# Sequence changes in a minibinder against a phosphotyrosine protein phosphatase I domain

The target was a phosphotyrosine protein phosphatase I domain-containing protein from Cohaesibacter.

Target sequence: MTREATMLQTNILFVDETNNGRSILAEAYFNNGLMTEARAFSAGFSPTLELDPHVFDVLREEGIAPDDFCPKPIDVFLQAYSPRIDLIVGFKPMINAYKLPMFPHLPPVTHLTIEPAQDRIEQNGRRRAFRACFADVKMAVDRAMATGKLPNNQAA

Starting binder sequence: MSEEEKKKERKEYTKKFLKALEELEKKMTLEELEEFFEIHFPDFRRFFRYLIKNGAFFPFFRRRR

Modelled complex:
């Protein structure tokens, strides 16, 4: 596989405030597909130091290897060595307002509406909150692929 | 810990993260980078593994195996 083939891959960046829930779940779900034509990453405006352990638990329950996910700043994707980002996917709702930095090649920006898992804990308890968030992530990502909002990673 | 203290902690973490990103521009072997991060940036071990797993970040560090 050459560098030219790698550059043809469509790269999606999921961006949330802390990169500590729904954005990691979306990254993990999207990349668990079998296709190599598109790849997802995730980042945060103000990342937490550690990933919420319930993210690991729900991914494991869903049969997705939870290793090596971590919260990380958007700056990871603004470096000379970073992959080119072709599409930025934000989330609604988000409590604090943030300005997205300027990316090379001016990728389009879209959003998914998914309540944060952490906001569901009071009503549902921890385990159910993350399960519900992941269910919403799966539905939102699948619909976005079906309507052309995201690249389709399900073609076999 | 207060919400203000949590925000300050995240800001300091991000500053450390940005310093770690500067070191990735240095021309080192993958093994040397891994050892360097273990000694000087141990809090970022999971992040470094994330980058290695995603070869798109380091085309010049591609594995020969």
């Amino acid at each position: 596989m050459t560098r030219e083939a790698t550059m043809l891959q469509t790269n999606i960046l999921f961006v949330d405030e802390t990169n500590n829930g729904r954005s990691i779940l979306a990254e993990a779900y999207f990349n668990n597909g079998l296709m190599t034509e598109a790849r997802a990453f995730s980042a945060g405006f103000s990342p937490t130091l550690e990933l919420d352990p319930h993210v690991f638990d729900v991914l494991r329950e869903e049969g997705i290897a939870p290793d090596d996910f971590c919260p990380k700043p958007i700056d990871v994707f603004l470096q000379a060595y970073s992959p080119r980002i072709d599409l930025i996917v934000g989330f609604k709702p988000m409590i604090n307002a943030y300005k997205l930095p300027m990316f090379p090649h001016l990728p389009p920006v879209t959003h998914l509406t998914i309540e944060p898992a952490q906001d569901r804990i009071e009503q549902n308890g921890r385990r159910r909150a993350f399960r519900a968030c992941f269910a919403d992530v799966k539905m939102a990502v699948d619909r976005a692929m079906a309507t052309g909002k995201l690249p389709n990673n399900q073609a076999a | 810990m207060s919400e203000e203290e949590k925000k300050k902690e995240r800001k300091e973490y991000t500053k450390k993260f940005l310093k770690a990103l500067e070191e990735l521009e240095k021309k080192m072997t993958l093994e040397e980078l891994e050892e360097f991060f273990e000694i000087h940036f141990p809090d970022f071990r999971r992040f470094f593994r994330y980058l290695i797993k995603n070869g798109a970040f380091f085309p010049f560090f591609r594995r020969r195996r």

The structures, and the effect of each change, came from computational prediction rather than measurement.

## 1. R10Y

R10Y, in the binder's first helix, was predicted to diminish binding. Arg10 had hydrogen-bonded to the target's Ser46, including its backbone, and rested against Pro47 and Thr48. Tyrosine kept those packing partners, added Leu49 and bonded to the Pro71 backbone, but gave up Ser46. The binder also shifted, taking its Glu9 and Tyr13 off this loop. The losses apparently outweighed the gains, and the starting design remained the parent sequence.

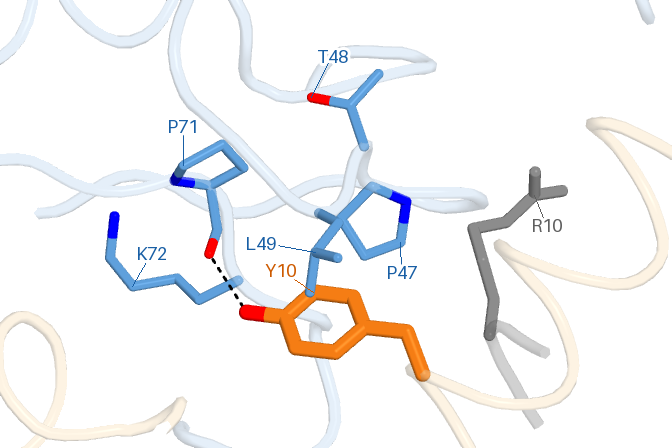
R10Y near target Pro47, Thr48, Leu49 and Pro71, with the old binder laid onto the new pose, the old side chain gray, the new one orange and target residues blue. These views use one predicted model apiece and draw its polar contacts as dashes; a bond that most other predictions lack is treated as absent in the text.

## 2. T14F

The T14F variant ranked worse than the parent sequence. One turn further along the helix, Thr14 had only grazed the target's Pro47 and Pro73, and phenylalanine packed against both. Aromatic rings generally sit well on prolines, but the binder's Arg10 lost its hydrogen bonds to Ser46, which may have cancelled the benefit.

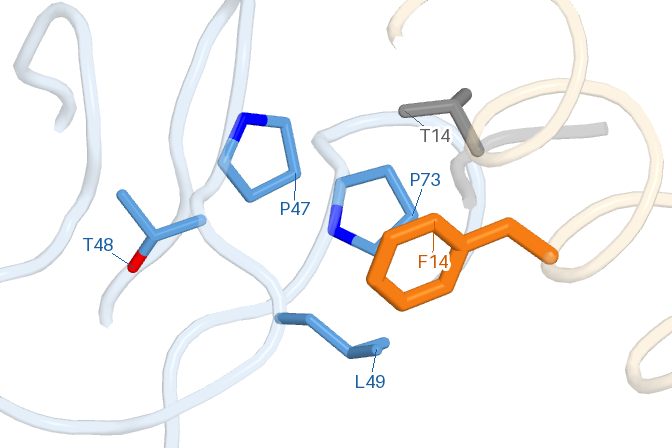
T14F beside target Pro47, Thr48, Leu49 and Pro73.

## 3. Y50V

Y50V, in the binder's third helix, came out behind in the prediction. Tyr50 had hydrogen-bonded to the target's Glu27 while lying against Phe41, Asp68 and Lys72. Valine, short and without a hydroxyl, met only Asp68, Phe69 and Cys70, and the binder's Phe57 lost touch with Phe41 as well. This site seemed to need the reach of tyrosine.

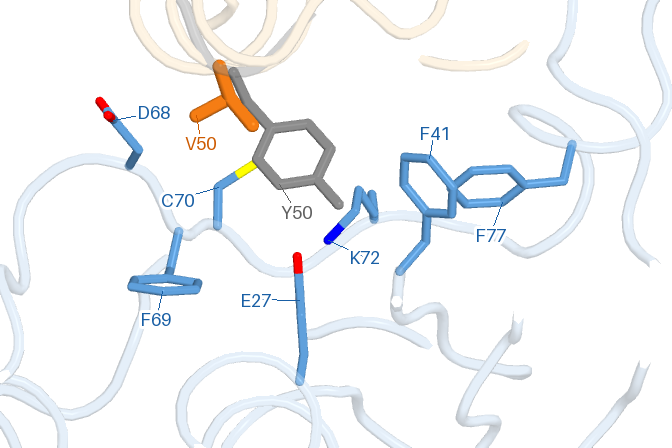
Y50V among target Glu27, Phe41, Asp68, Phe69, Cys70 and Lys72.

## 4. R62E

With R62E, the design was expected to be a weaker binder. Arg62, in the binder's C-terminal tail, had made no consistent contact with the target, yet the glutamate variant could not be placed with confidence. The charge reversal may have mattered at a distance, but the contacts offered no explanation.

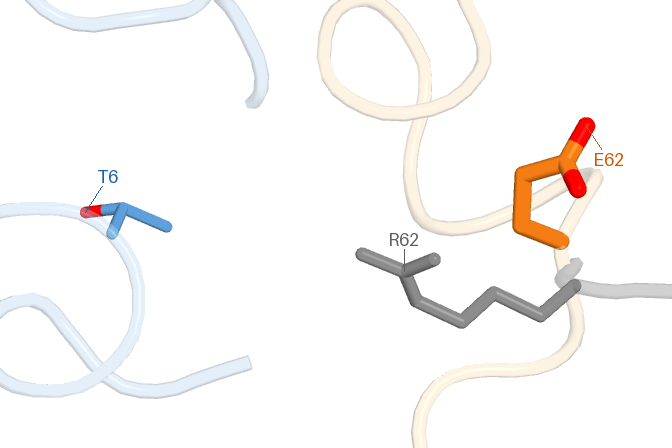
R62E with target Thr6.

## 5. L24A

L24A was predicted to bind worse. Leu24, late in the binder's first helix, had leaned on the target's Tyr81, and with alanine the binding arrangement became uncertain. Trimming leucine to a methyl group plausibly removed nonpolar cover from that ring, or loosened the packing of the binder itself.

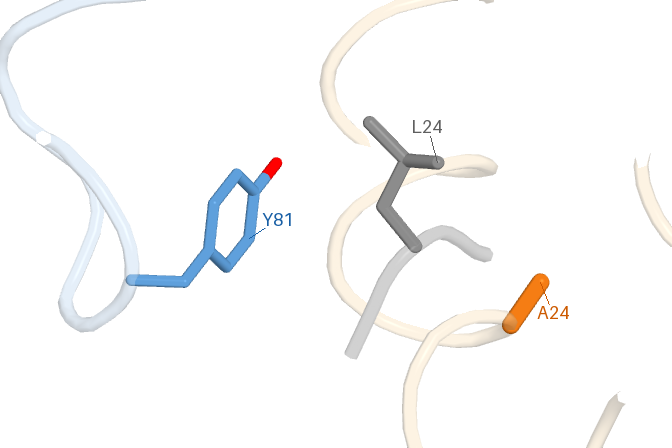
L24A near target Tyr81, with the variant laid onto the earlier design's pose.

## 6. R10V

R10V ranked far worse, and the starting design stayed in place. The prediction settled on no reliable arrangement, so valine's contacts could not be read. Its side chain can form none of the hydrogen bonds that Arg10 made to the target's Ser46, and it is short and poorly suited to a helix. Any of these could have contributed.

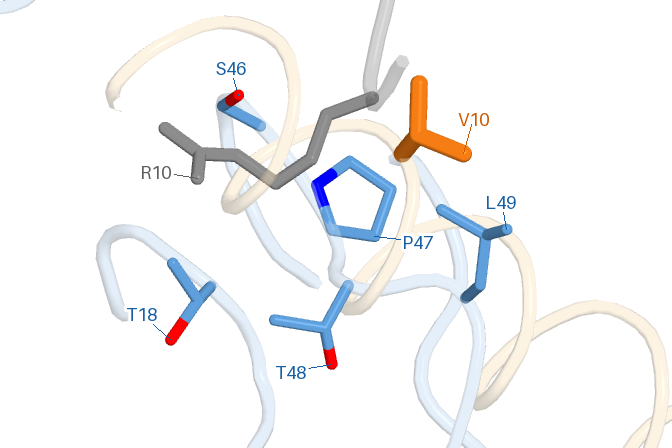
R10V near target Ser46, Pro47, Thr48 and Leu49, with the variant laid onto the earlier design's pose.

## 7. F47L

F47L, in the binder's third helix, came out far ahead in the prediction and became the parent sequence. Leucine touched the same target residues as phenylalanine had: Cys70, Lys72 and Val76. The difference lay in the seating of the binder, which moved so that its Thr14 met Pro73 and its Leu18 met Val76 and Gln79. The smaller side chain probably allowed a better overall fit, even though binder Arg10 lost its bonds to Ser46 and Glu9 left Leu49.

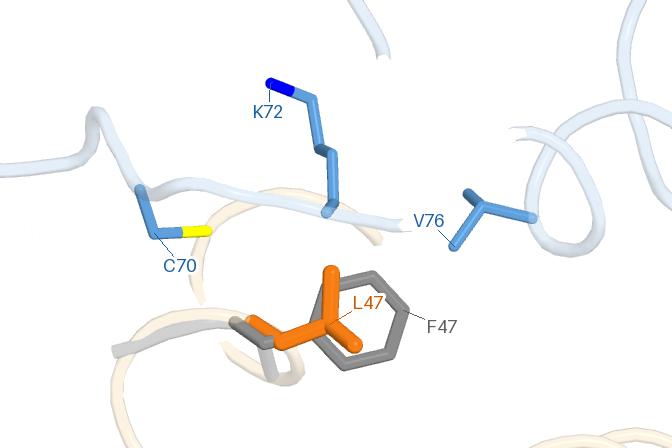
F47L against target Cys70, Lys72 and Val76.

## 8. L51M

On this new parent sequence, L51M was predicted to diminish binding sharply. Leu51, in the third helix, had just brushed the target's Val76, and methionine held no lasting contact. The binder moved again, and its Leu18 lost Val76, Gln79 and a backbone hydrogen bond to Tyr81. Its Arg10 regained a bond to Ser46, which evidently did not compensate. Leu51 may have mattered chiefly by supporting the residues around it.

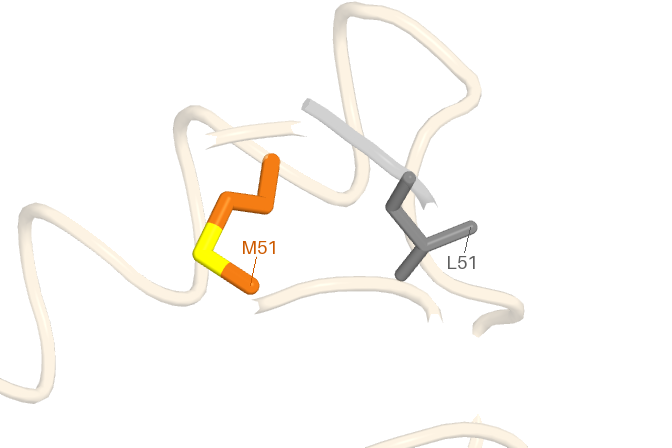
L51M, with the old binder laid onto the new pose and no target residue close enough to be drawn.

## 9. Y50Q

The Y50Q variant was expected to be a much weaker binder. In the parent sequence, Tyr50 still bonded to the target's Glu27 and packed against Phe41 and Lys72. Glutamine can also donate a hydrogen bond, but it found no stable partner, and the binder shifted. A polar group on a shorter, flexible side chain was apparently no substitute for one held out on a ring.

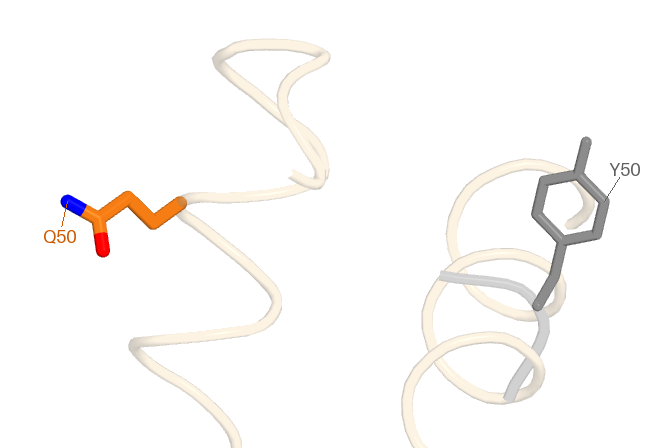
Y50Q, with the old binder laid onto the new pose and no target residue near enough to be shown.

## 10. Y50F

Y50F also fell far behind in the prediction. Phenylalanine differs from tyrosine only by the hydroxyl, yet it kept no dependable contact with the target. As the binder shifted, its Leu18 let go of Gln79 and Tyr81, and its Arg46 of Cys70. Together with the valine and glutamine variants, this suggested that position 50 needed both the ring and the hydroxyl that bonded to Glu27.

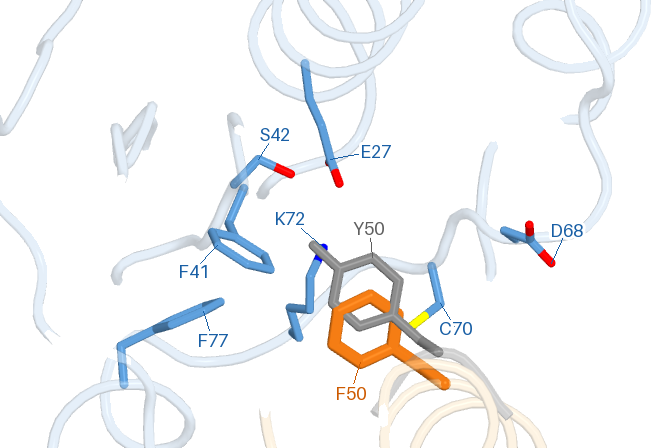
Y50F with target Glu27, Phe41, Asp68, Cys70 and Lys72.

## 11. F57M

F57M, in the loop after the binder's third helix, was predicted to bind worse. Phe57 had nestled into a largely nonpolar target patch formed by Phe41, Val76, Phe77, Tyr81, Ser82 and Pro83. Methionine did not settle there, and the repositioned binder lost the salt bridge from its Lys53 to Asp68. Hydrophobicity alone seemed insufficient where a flat ring had met aromatic neighbours.

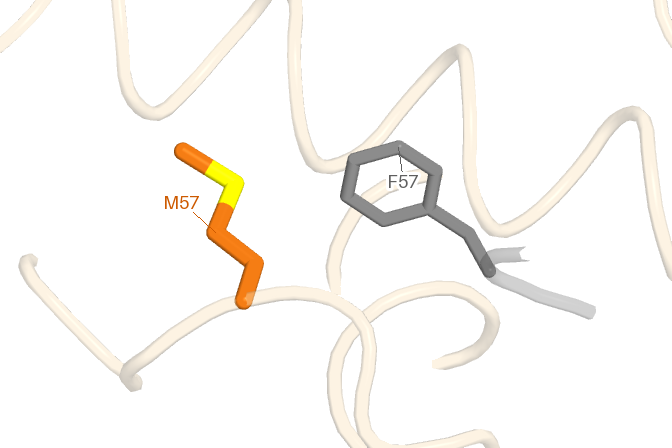
F57M, with the old binder laid onto the new pose and no target residue within drawing range.

## 12. R10Y

R10Y, now made alongside Leu47, was predicted to boost binding and was carried forward. In this background Arg10 only skimmed the target's Pro47, Thr48 and Leu49. Tyrosine packed against all three and hydrogen-bonded to the Pro71 backbone, while binder Lys11 gained a bond to the Phe45 backbone. These were the same gains as in the first variant. The likely difference was that F47L had already cost Arg10 its Ser46 bonds, leaving little to lose.

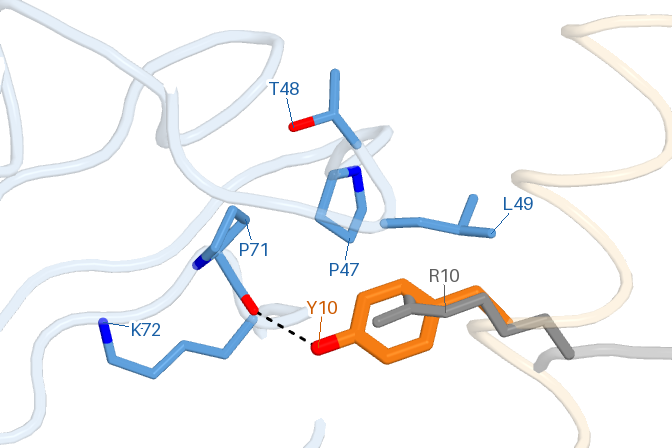
R10Y beside target Pro47, Thr48, Leu49, Pro71 and Lys72.

## 13. L51Y

L51Y ranked much worse than the updated parent sequence. Where leucine had hardly reached the target's Val76, tyrosine packed against both Val76 and Tyr81. However, binder Phe57 lost Tyr81 and Tyr50 lost Asp68, so the new ring may have gained its contacts at its neighbours' expense. Like methionine, it seemed to disturb an arrangement that leucine supported.

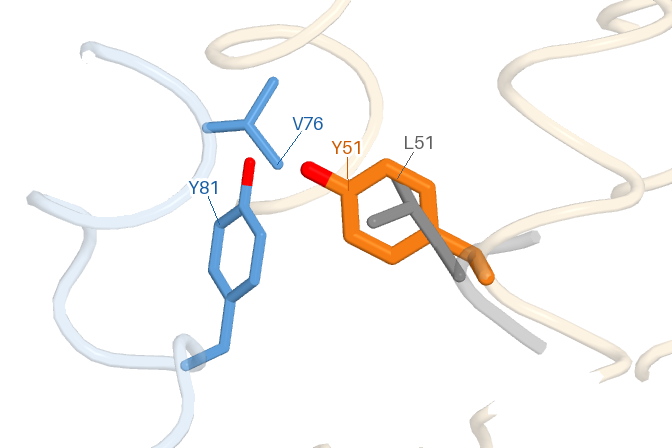
L51Y next to target Val76 and Tyr81.

## 14. K15E

The prediction put K15E behind the parent sequence. Lys15, in the binder's first helix, had lain against the target's Asp75, and glutamate brought a second negative charge close to that carboxylate. Repulsion was the likely cause. Further up the helix, Tyr10 lost the target's Thr48 and Lys11 lost its bond to the Phe45 backbone.

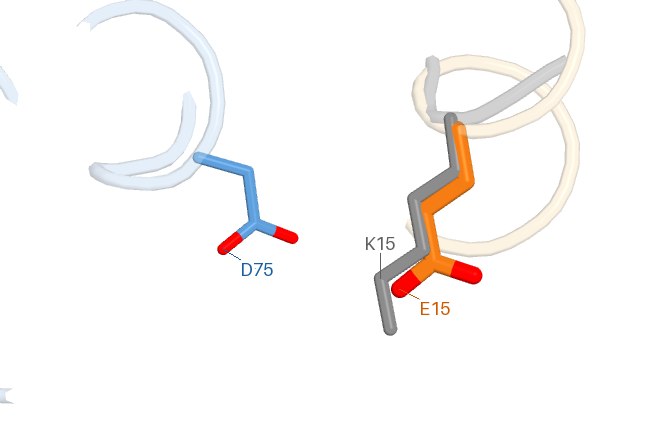
K15E facing target Asp75.

## 15. K7R

K7R was expected to give a stronger binder and joined Tyr10 and Leu47 in the parent sequence. Lys7, early in the first helix, had simply rested on the target's Ser46 and Thr48. Arginine added Pro47 and hydrogen-bonded to Ser46, including its backbone, as Arg10 had done at the start. Its guanidinium group, with several donors, probably suited this uncharged loop better than lysine's single amine. Elsewhere, binder Lys53 picked up Asp67.

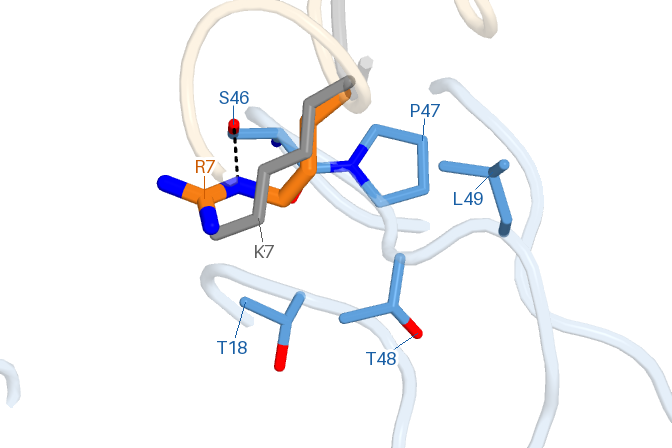
K7R beside target Ser46, Pro47, Thr48 and Leu49.

## 16. R7D

R7D came out behind in the prediction, so arginine stayed. Aspartate kept the target's Thr48 and found a hydrogen bond to the Leu49 backbone, but lost Ser46 and Pro47. Contacts from the binder's third helix to Asp67 and Asp68 were also reshuffled. A short acceptor apparently could not replace a long donor here.

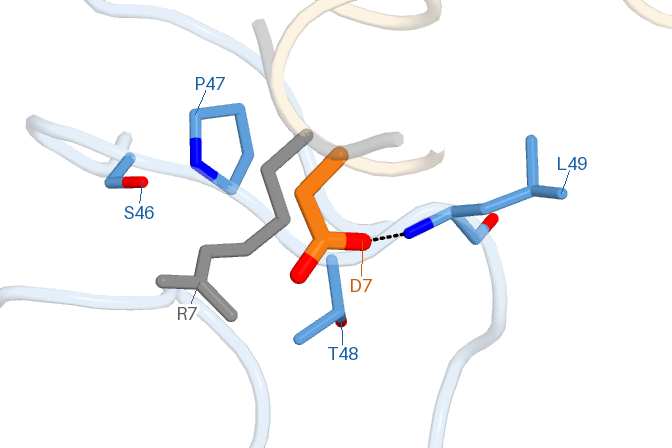
R7D near target Ser46, Pro47, Thr48 and Leu49.

## 17. N54Q

N54Q left predicted binding about the same and was not kept. Asn54, just past the binder's third helix, had only a glancing contact with the target's Arg39. Glutamine, one methylene longer, packed against Arg39 and Phe41, while binder Lys53 lost its packing on Asp67. The gain and loss may have balanced.

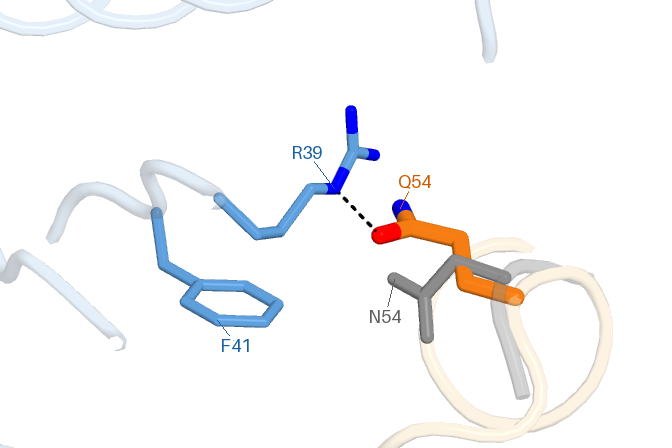
N54Q alongside target Arg39 and Phe41.

## 18. F57I

The F57I variant was predicted to bind worse. Of the target patch that Phe57 had covered, isoleucine touched only Tyr81, and the adjacent binder residue Ala56 lost Phe41. As with methionine, an aliphatic side chain seemed unable to span the surface that the ring had filled.

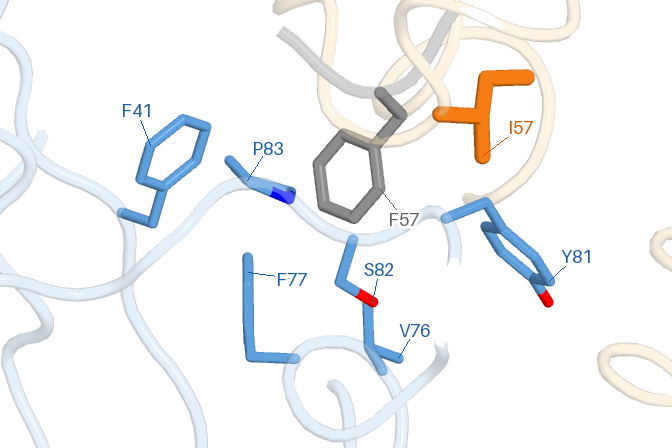
F57I with target Phe41, Val76, Phe77, Tyr81, Ser82 and Pro83.

## The final design and what the target favors

The best design came from variant 15 and carried F47L, R10Y and K7R. It ranked far better than the starting design, and its interface was predicted with confidence.

Final binder sequence: MSEEEKRKEYKEYTKKFLKALEELEKKMTLEELEEFFEIHFPDFRRLFRYLIKNGAFFPFFRRRR

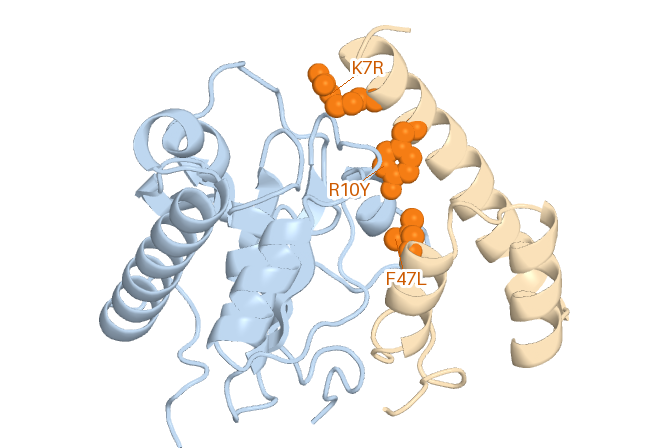
The final complex, with the target pale blue, the binder pale orange and side chains that differ from the start shown as orange spheres.

The predictions favored two aromatic anchors on the binder: tyrosine at 50, bonding to the target's Glu27, and phenylalanine at 57, spanning the patch from Phe41 to Pro83. Leucine was preferred over phenylalanine at 47, against Cys70, Lys72 and Val76, and over methionine or tyrosine at 51.

Along the binder's first helix, they favored arginine at 7 for hydrogen bonds to the target's Ser46, and tyrosine at 10 against Pro47 to Leu49, the latter only once Leu47 was present. Leu18 lay against Val76 and Gln79, though it was never varied. Positive side chains faced the target's aspartates, with Lys15 at Asp75, Arg49 at Asp68 and Lys53 at Asp67; only the first of these was tested.

The predictions argued against acidic residues at binder positions 7, 15 and 62, against shrinking 10 or 24, and against replacing either anchor. Bulk added at 14 or 51 made new contacts but ranked worse, so extra packing appeared useful only when it suited the seating of the whole binder.